Substitutions in a nanobody against a bacterial carboxymuconolactone decarboxylase family protein

Target sequence: MPENENNRLKRGQAKLQEVDAEAATNVMLGLTDVAPDIATYIEEFAFGDIYSRSGLDLKQREMITVTSLLTQGDTAAQLAVHINGCLNVGLTKQEVVESFIQCLPYVGFPKVLNAVAVAKRVFASRK

Starting nanobody, numbered sequentially along the chain: EVQLLESGGGLVQPGGSLRLSCAASGRISSGSFIAWFRQAPGKERELVSEIFAAVYTLYADSVKGRFTISRDNSKNTLYLQMNSLKPEDTAVYYCNALRLGAFGPIDYWGQGTLVTVSS

Predicted starting complex, target first:
């Protein structure tokens, strides 16, 4: 039914705007000529379905997202978007850094140092 | 190793425009963050703008709507278009590349180019 897909898309777009409209918009624009369906999957599934579940709030979801990206590694662009998203949904800079420190015993210094370097750049771009 | 060389600085009147260039020699991977910083006399160096993953940009609040960062991968060059310049934009502008690697992050800096905005 067209309304069900439209509802997922509208919900995802609203949720994405809440988390990080500017950076995510730039990423979506980069997909339009090569893989527009991936942009739709990000909006409908990641944000319309997963981020819109009631079991966790956005602060909790963003903290899990950035630590998952940190752990994966080679995710610097997505990590930057979601660190900015952490601040947008109300996490403090200190809370973001603490979540990275929490990862040290399990993922090691290089990945955590890389994530901190990304965070410093995001923090510097904000007031 | 990456070497960065800025150019395009100069004296300009308030309301004017300048375009800064940063030529890179050496390998800059697609996963690197490329940025412009500036340092005014007596102040700390601050981020002006940067590009992540070739597709998205961030701007300091003080320059949003006035400055535009761009990159030409075929020329291995970063640009900063500065419009509606104000006296408070007076600073040395530095090009920066941040590379993330297996042993942690490494920053590369240019020598800077002076921008002076005065009547």
């Amino acid at each position: 039914m067209p309304e069900n897909e439209n509802n997922r898309l509208k919900r995802g777009q609203a949720k994405l705007q809440e988390v990080d409209a500017e950076a995510a918009t730039n990423v979506m624009l980069g997909l339009t000529d090569v893989a527009p369906d991936i942009a739709t999957y990000i909006e409908e599934f990641a944000f319309g379905d997963i981020y819109s579940r009631s079991g966790l709030d956005l602060k909790q979801r963003e903290m899990i997202t950035v630590t998952s990206l940190l752990t994966q590694g080679d995710t610097a662009a997505q990590l930057a978007v979601h660190i900015n998203g952490c601040l947008n949904v109300g996490l403090t800079k200190q809370e973001v850094v603490e979540s990275f420190i929490q990862c040290l015993p399990y993922v090691g210094f290089p990945k955590v140092l890389n994530a901190v370097a990304v965070a410093k750049r995001v923090f510097a771009s904000r007031k | 190793e990456v070497q960065l060389l800025e150019s395009g600085g100069g004296l300009v009147q308030p309301g004017g425009s300048l375009r800064l260039s940063c030529a890179a020699s050496g390998r800059i991977s697609s996963g690197s963050f490329i940025a412009w910083f500036r340092q005014a006399p007596g102040k700390e160096r601050e981020l002006v703008s940067e590009i992540f993953a070739a597709v998205y940009t961030l701007y300091a609040d003080s320059v949003k709507g006035r400055f535009t960062i761009s990159r030409d991968n075929s020329k291995n060059t970063l640009y900063l278009q500065m419009n509606s310049l104000k006296p408070e934009d007076t600073a040395v502008y530095y090009c920066n590349a941040l590379r993330l690697g297996a042993f942690g992050p490494i920053d590369y800096w240019g020598q800077g180019t002076l921008v002076t905005v005065s009547s």

All structures and binding effects described here are computed, and none has been measured.

The first variant puts A54→N into CDR2 of the starting nanobody, where A54 has no steady contact with the target. The substitution is predicted to be harmless. N54 finds no steady partner either, and binder Y56 stops packing against target A77. The starting sequence remains the template, the design on which the next variant is built.

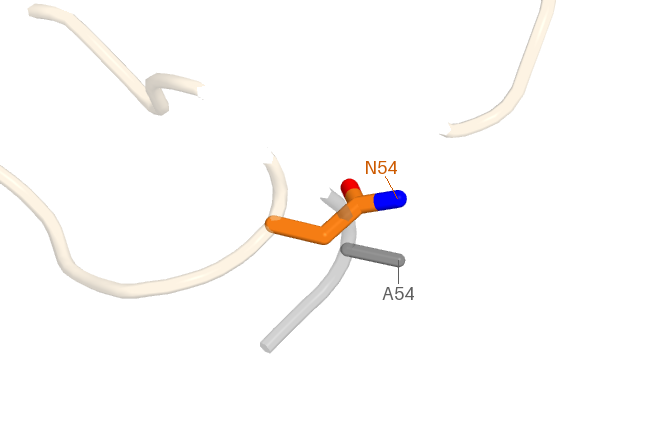
A54→N, with no target residue near enough to draw; close-ups show old side chains in gray, new ones in orange and target residues in blue. The close-ups each come from a single predicted structure, whose polar contacts are dashed; the description keeps to bonds found in a majority of the models.

A53→Q and Y56→V in CDR2 come with L100→K in CDR3. A53 has no steady partner, Y56 lies against target N26, A77, A80 and V81, and L100 rests on target N114. This variant is expected to be a much weaker binder, and the template stays. No reliable pose emerges. Valine may be too short to cover the tyrosine's patch, but the three effects cannot be separated.

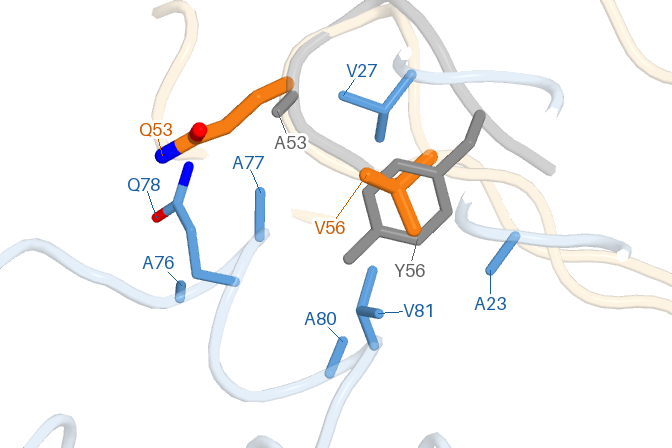
Y56→V and A53→Q, with target residues including A77, A80 and V81.

From the same starting contacts, the next variant tries Y56→L and L100→Y. The modelled interaction gets weaker, so neither is kept. The pose is again uncertain. Leucine preserves hydrophobic character at 56 but gives up the ring and hydroxyl, which may matter, although the bulkier residue at 100 could also be responsible.

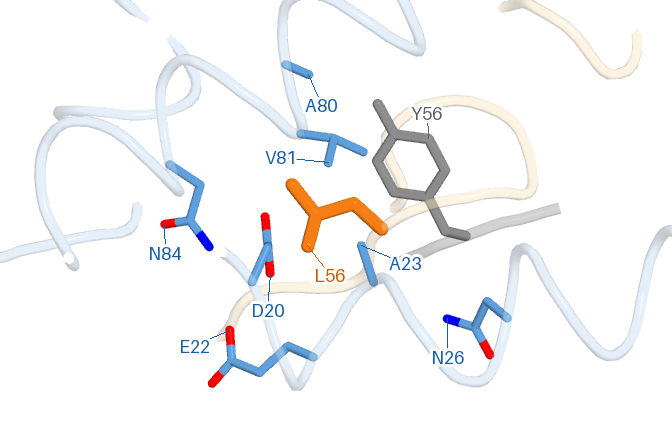
Y56→L, with target residues including N26, A80 and V81.

E50→F, V55→S and Y56→W all fall in CDR2. E50 forms a salt bridge with target R121, V55 grazes target N26 and V27, and Y56 covers its usual patch. Predicted binding is about the same, and the template is unchanged. F50 packs against R121, S55 brushes target N26 and G30, and W56 lies on target A23, N26, V27 and V81. Aromatic packing may make up for the lost salt bridge, and a large ring seems acceptable at 56.

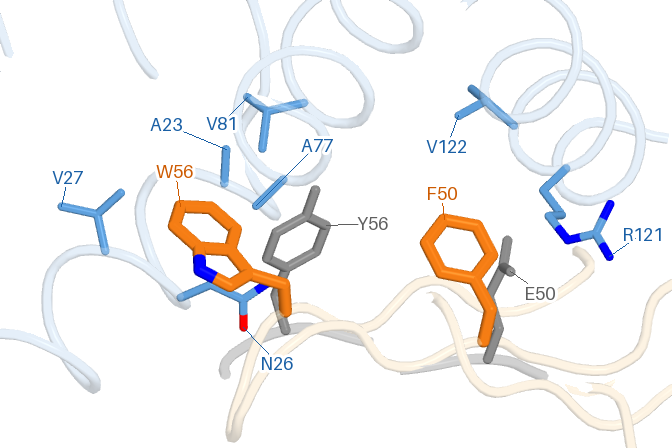
Y56→W and E50→F, with target residues including A23, N26, V27, V81 and R121.

Two CDR1 substitutions, F33→L and I34→K, accompany L100→Q. F33 packs on target A76, A80 and V118, I34 only skims target R121, and L100 meets target N114. The set is predicted to be very harmful and is dropped. There is no dependable pose to inspect. Position 34 usually faces the nanobody core, where lysine would fit poorly, but that explanation is untested.

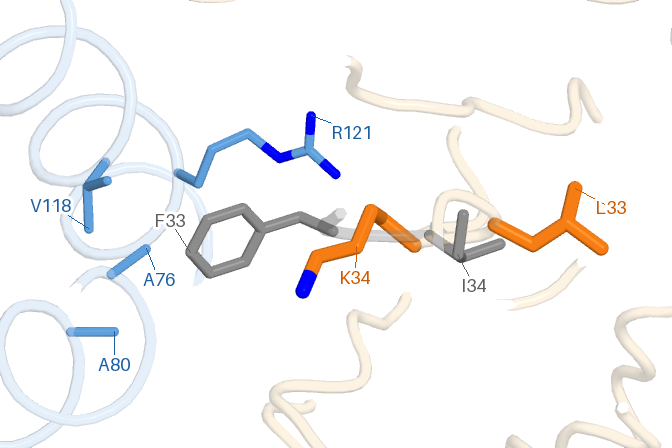
F33→L and I34→K laid onto the template's pose, with target A76, A80, V118 and R121.

F52→Y in CDR2 is combined with N96→A and G104→Y in CDR3. F52 has no steady contact, N96 hydrogen-bonds to target R121, and G104 lightly touches target P110 and N114. A far weaker binder is expected, leaving the template in place. The variant cannot be placed with confidence. Removing a partner of R121 could be costly, as could replacing a glycine that may help the loop turn.

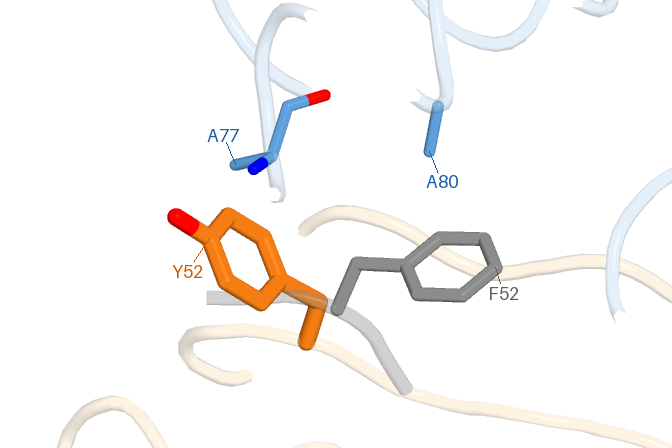
F52→Y laid onto the template's pose, with target A77 and A80.

The next variant pairs F52→W with L98→R. F52 still lacks a steady partner, while L98 in CDR3 packs against target A117 and R121. The modelled interaction gets much weaker, and the pair is discarded. No convincing pose is found. Arginine at 98 would bring positive charge next to R121, a plausible penalty, though the tryptophan may contribute too.

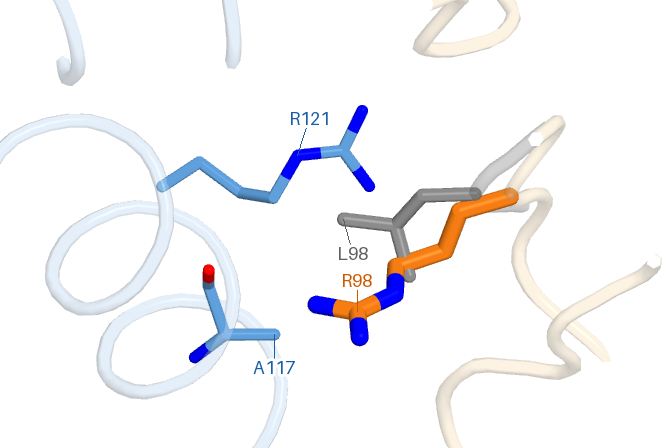
L98→R laid onto the template's pose, with target A117 and R121.

In CDR3, A102→R replaces a residue that grazes target P110, and D107→E lengthens one that forms a salt bridge with target R121. Together they are predicted to be helpful, and this variant becomes the template. R102 still only grazes P110, and E107 keeps the salt bridge. Glutamate's extra reach may improve the pairing, but the contacts do not show which substitution matters.

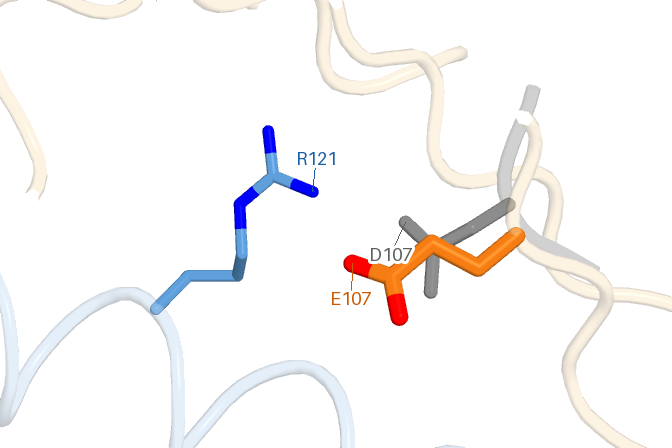
D107→E, with target R121.

Three neighbors in CDR2 change together: A53→S, A54→N and V55→G. A53 brushes target A77, A54 has no steady contact, and V55 brushes target N26. The result is expected to be a stronger binder, and all three are carried forward. S53 and G55 keep those light contacts, while N54 now packs on A77. Binder Y56 gains packing and a hydrogen bond with target D20, framework F37 gains contact with target R121, and binder F33 leaves target A80. Since A54→N alone made no difference earlier, the loop may need its altered neighbors to settle this way.

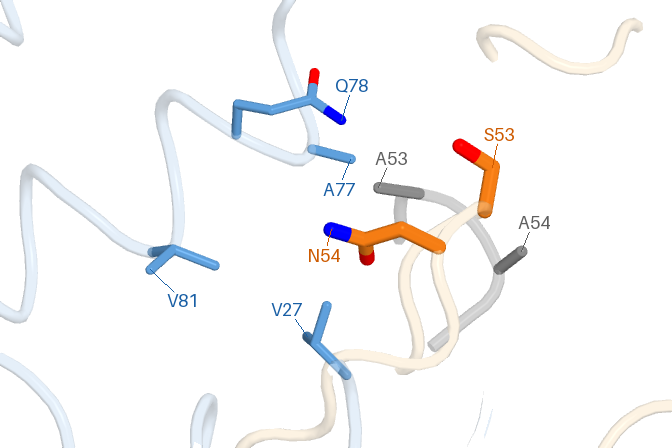
A54→N and A53→S, with the old binder laid onto the new pose near target V27, A77, Q78 and V81.

F103→A removes a CDR3 ring that has only marginal contact with target P110. The modelled interaction hardly changes, and the template keeps F103. Alanine makes the same faint contact, suggesting that the ring adds little.

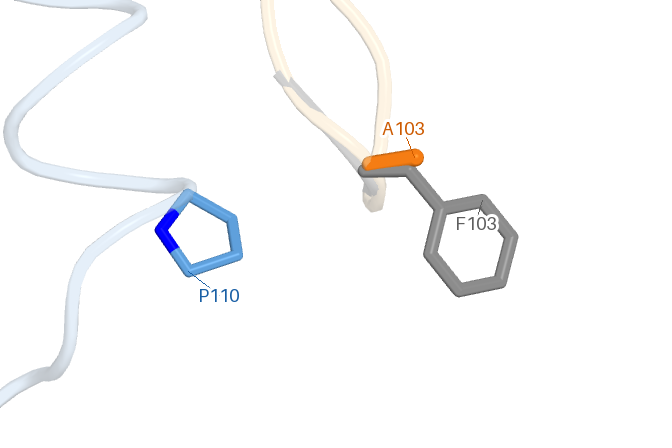
F103→A, with target P110.

F52→Y is tried again, now with L100→A. In this template F52 packs on target A77 and A80, and L100 on target N114. The pair is predicted to be harmless but is not adopted. Y52 adds target A76 to the ring's contacts, and A100 still reaches N114. Tyrosine is tolerated here, which hints that the earlier loss with F52→Y came from its companion substitutions.

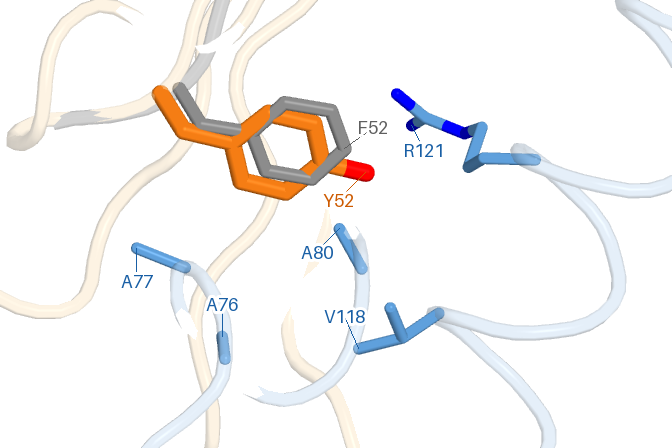
F52→Y, with target A76, A77, A80, V118 and R121.

On its own, F33→A removes the CDR1 ring that rests on target A76. The modelled interaction gets stronger, making this the new template. A33 has no steady contact, but binder F52 now reaches target V118 and binder L100 reaches A76. The ring may have been keeping its neighbors from settling against the target.

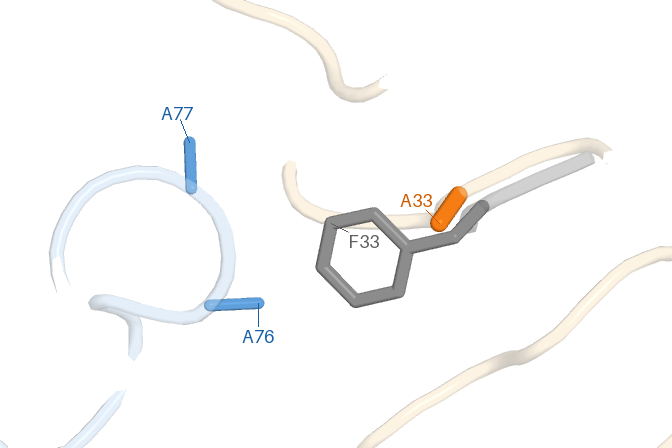
F33→A, with target A76 and A77.

N54→L is paired with F103→L. N54 packs against target V27 and A77, while F103 skims target P110. This variant is expected to be a weaker binder and is set aside. L54 only brushes target N26, V27 and Q78, L103 still skims P110, and binder L58 loses its packing on target R121. A branched hydrophobic side chain may sit less well at 54 than the polar asparagine.

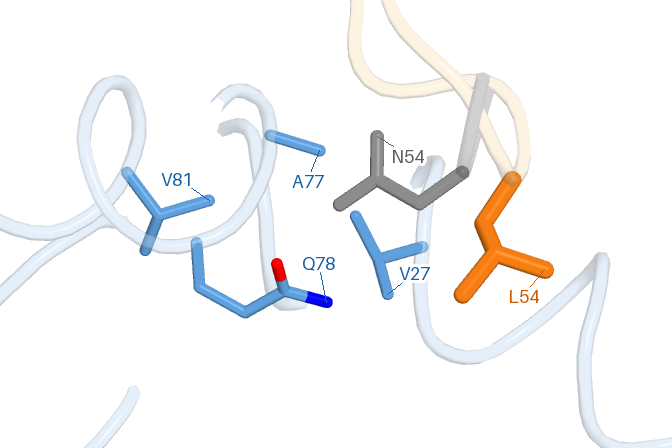
N54→L, with target V27, A77, Q78 and V81.

F103→L is then tested alone, again replacing the ring beside target P110. It is predicted to be harmless, and the template holds. Leucine keeps the same slight contact. This points to N54→L as the likely cause of the preceding loss.

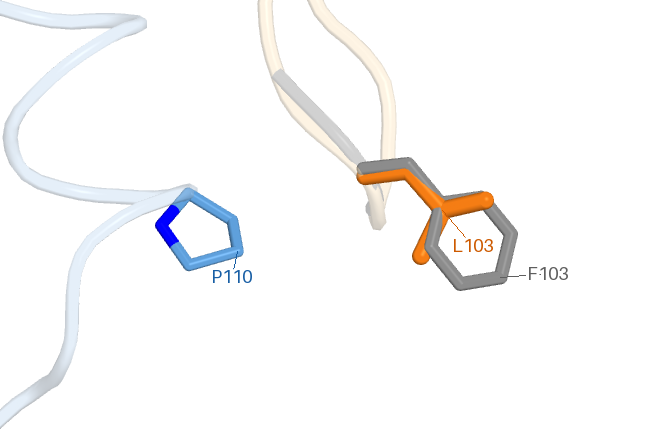
F103→L, with target P110.

L100→A and F103→A trim CDR3, where L100 packs on target A76 and N114 and F103 grazes target P110. The combination is predicted to be helpful and becomes the template. A100 keeps N114 but loses A76, A103 still grazes P110, and binder N54 gains a hydrogen bond to the backbone of target A77. Less bulk may let the loops seat more closely. Both substitutions appeared in neutral variants while F33 was present, so the benefit may depend on their pairing or on that background.

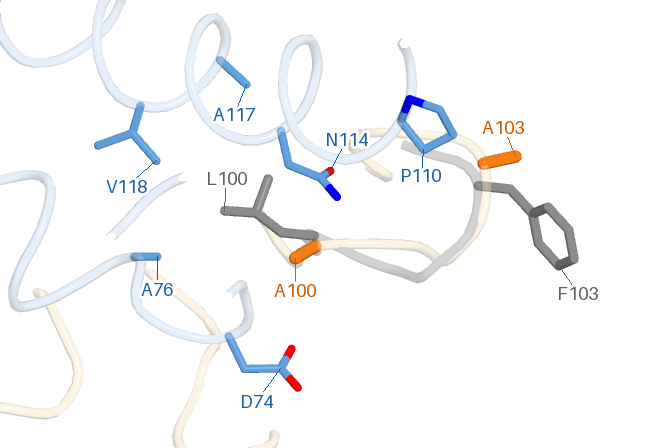
L100→A and F103→A, with target residues including A76, P110 and N114.

Y56→H comes with L98→W. Y56 now hydrogen-bonds to target D20 and N84 and packs on target D20, E22, A23, V27, A80 and V81, while L98 lies on target A117 and R121. The modelled interaction gets far weaker, and neither is kept. H56 retains only A80 and V81, without the hydrogen bonds. W98 packs on target A76, V118 and R121, and framework L47 loses contact with R121. Histidine probably cannot span the tyrosine's site, and tryptophan may disturb the packing around R121.

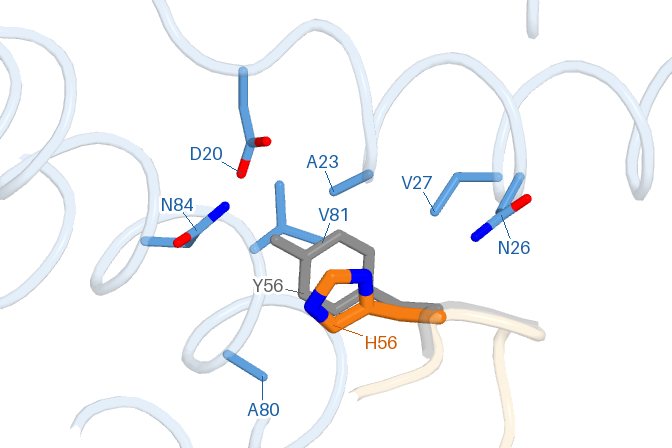
Y56→H, with target residues including D20, A80, V81 and N84.

The best design carries F33→A, A53→S, A54→N, V55→G, L100→A, A102→R, F103→A and D107→E. It has a confidently modelled interface and is expected to be a much stronger binder than the starting nanobody.

Final sequence: EVQLLESGGGLVQPGGSLRLSCAASGRISSGSAIAWFRQAPGKERELVSEIFSNGYTLYADSVKGRFTISRDNSKNTLYLQMNSLKPEDTAVYYCNALRAGRAGPIEYWGQGTLVTVSS

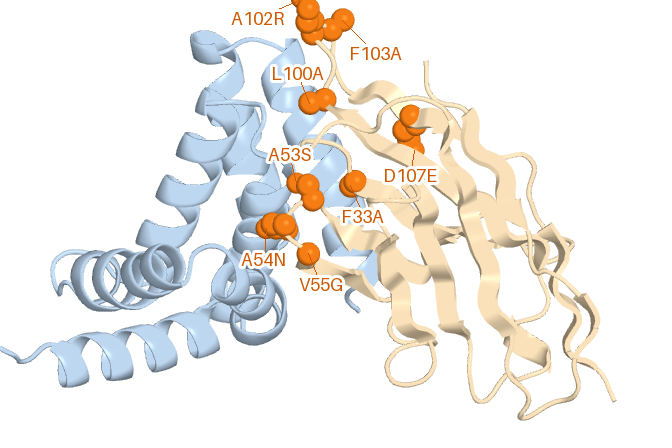
The final complex, with the target pale blue, the binder pale orange and side chains that differ from the start as orange spheres.

The predictions favor a binder that surrounds target R121. Binder E50 and E107 supply salt bridges, N96 a hydrogen bond, and F37, L47, L58 and L98 hydrophobic packing, although phenylalanine at 50 was tolerated in one combination. They also favor aromatic residues in CDR2: F52 against target A76, A77, A80 and V118, and Y56 across target A23, V27, A80 and V81, with hydrogen bonds to D20 and N84. Asparagine suits binder position 54, where it reaches the backbone of target A77. Small side chains are favored at 33 and, together, at 100 and 103, while binder G101 and P105 hold CDR3 against target N114.

The predictions argue against leucine at 54. They also caution against smaller residues at 56, arginine or tryptophan at 98, lysine at 34, and losing N96 or G104, though each of these was tried only alongside other substitutions.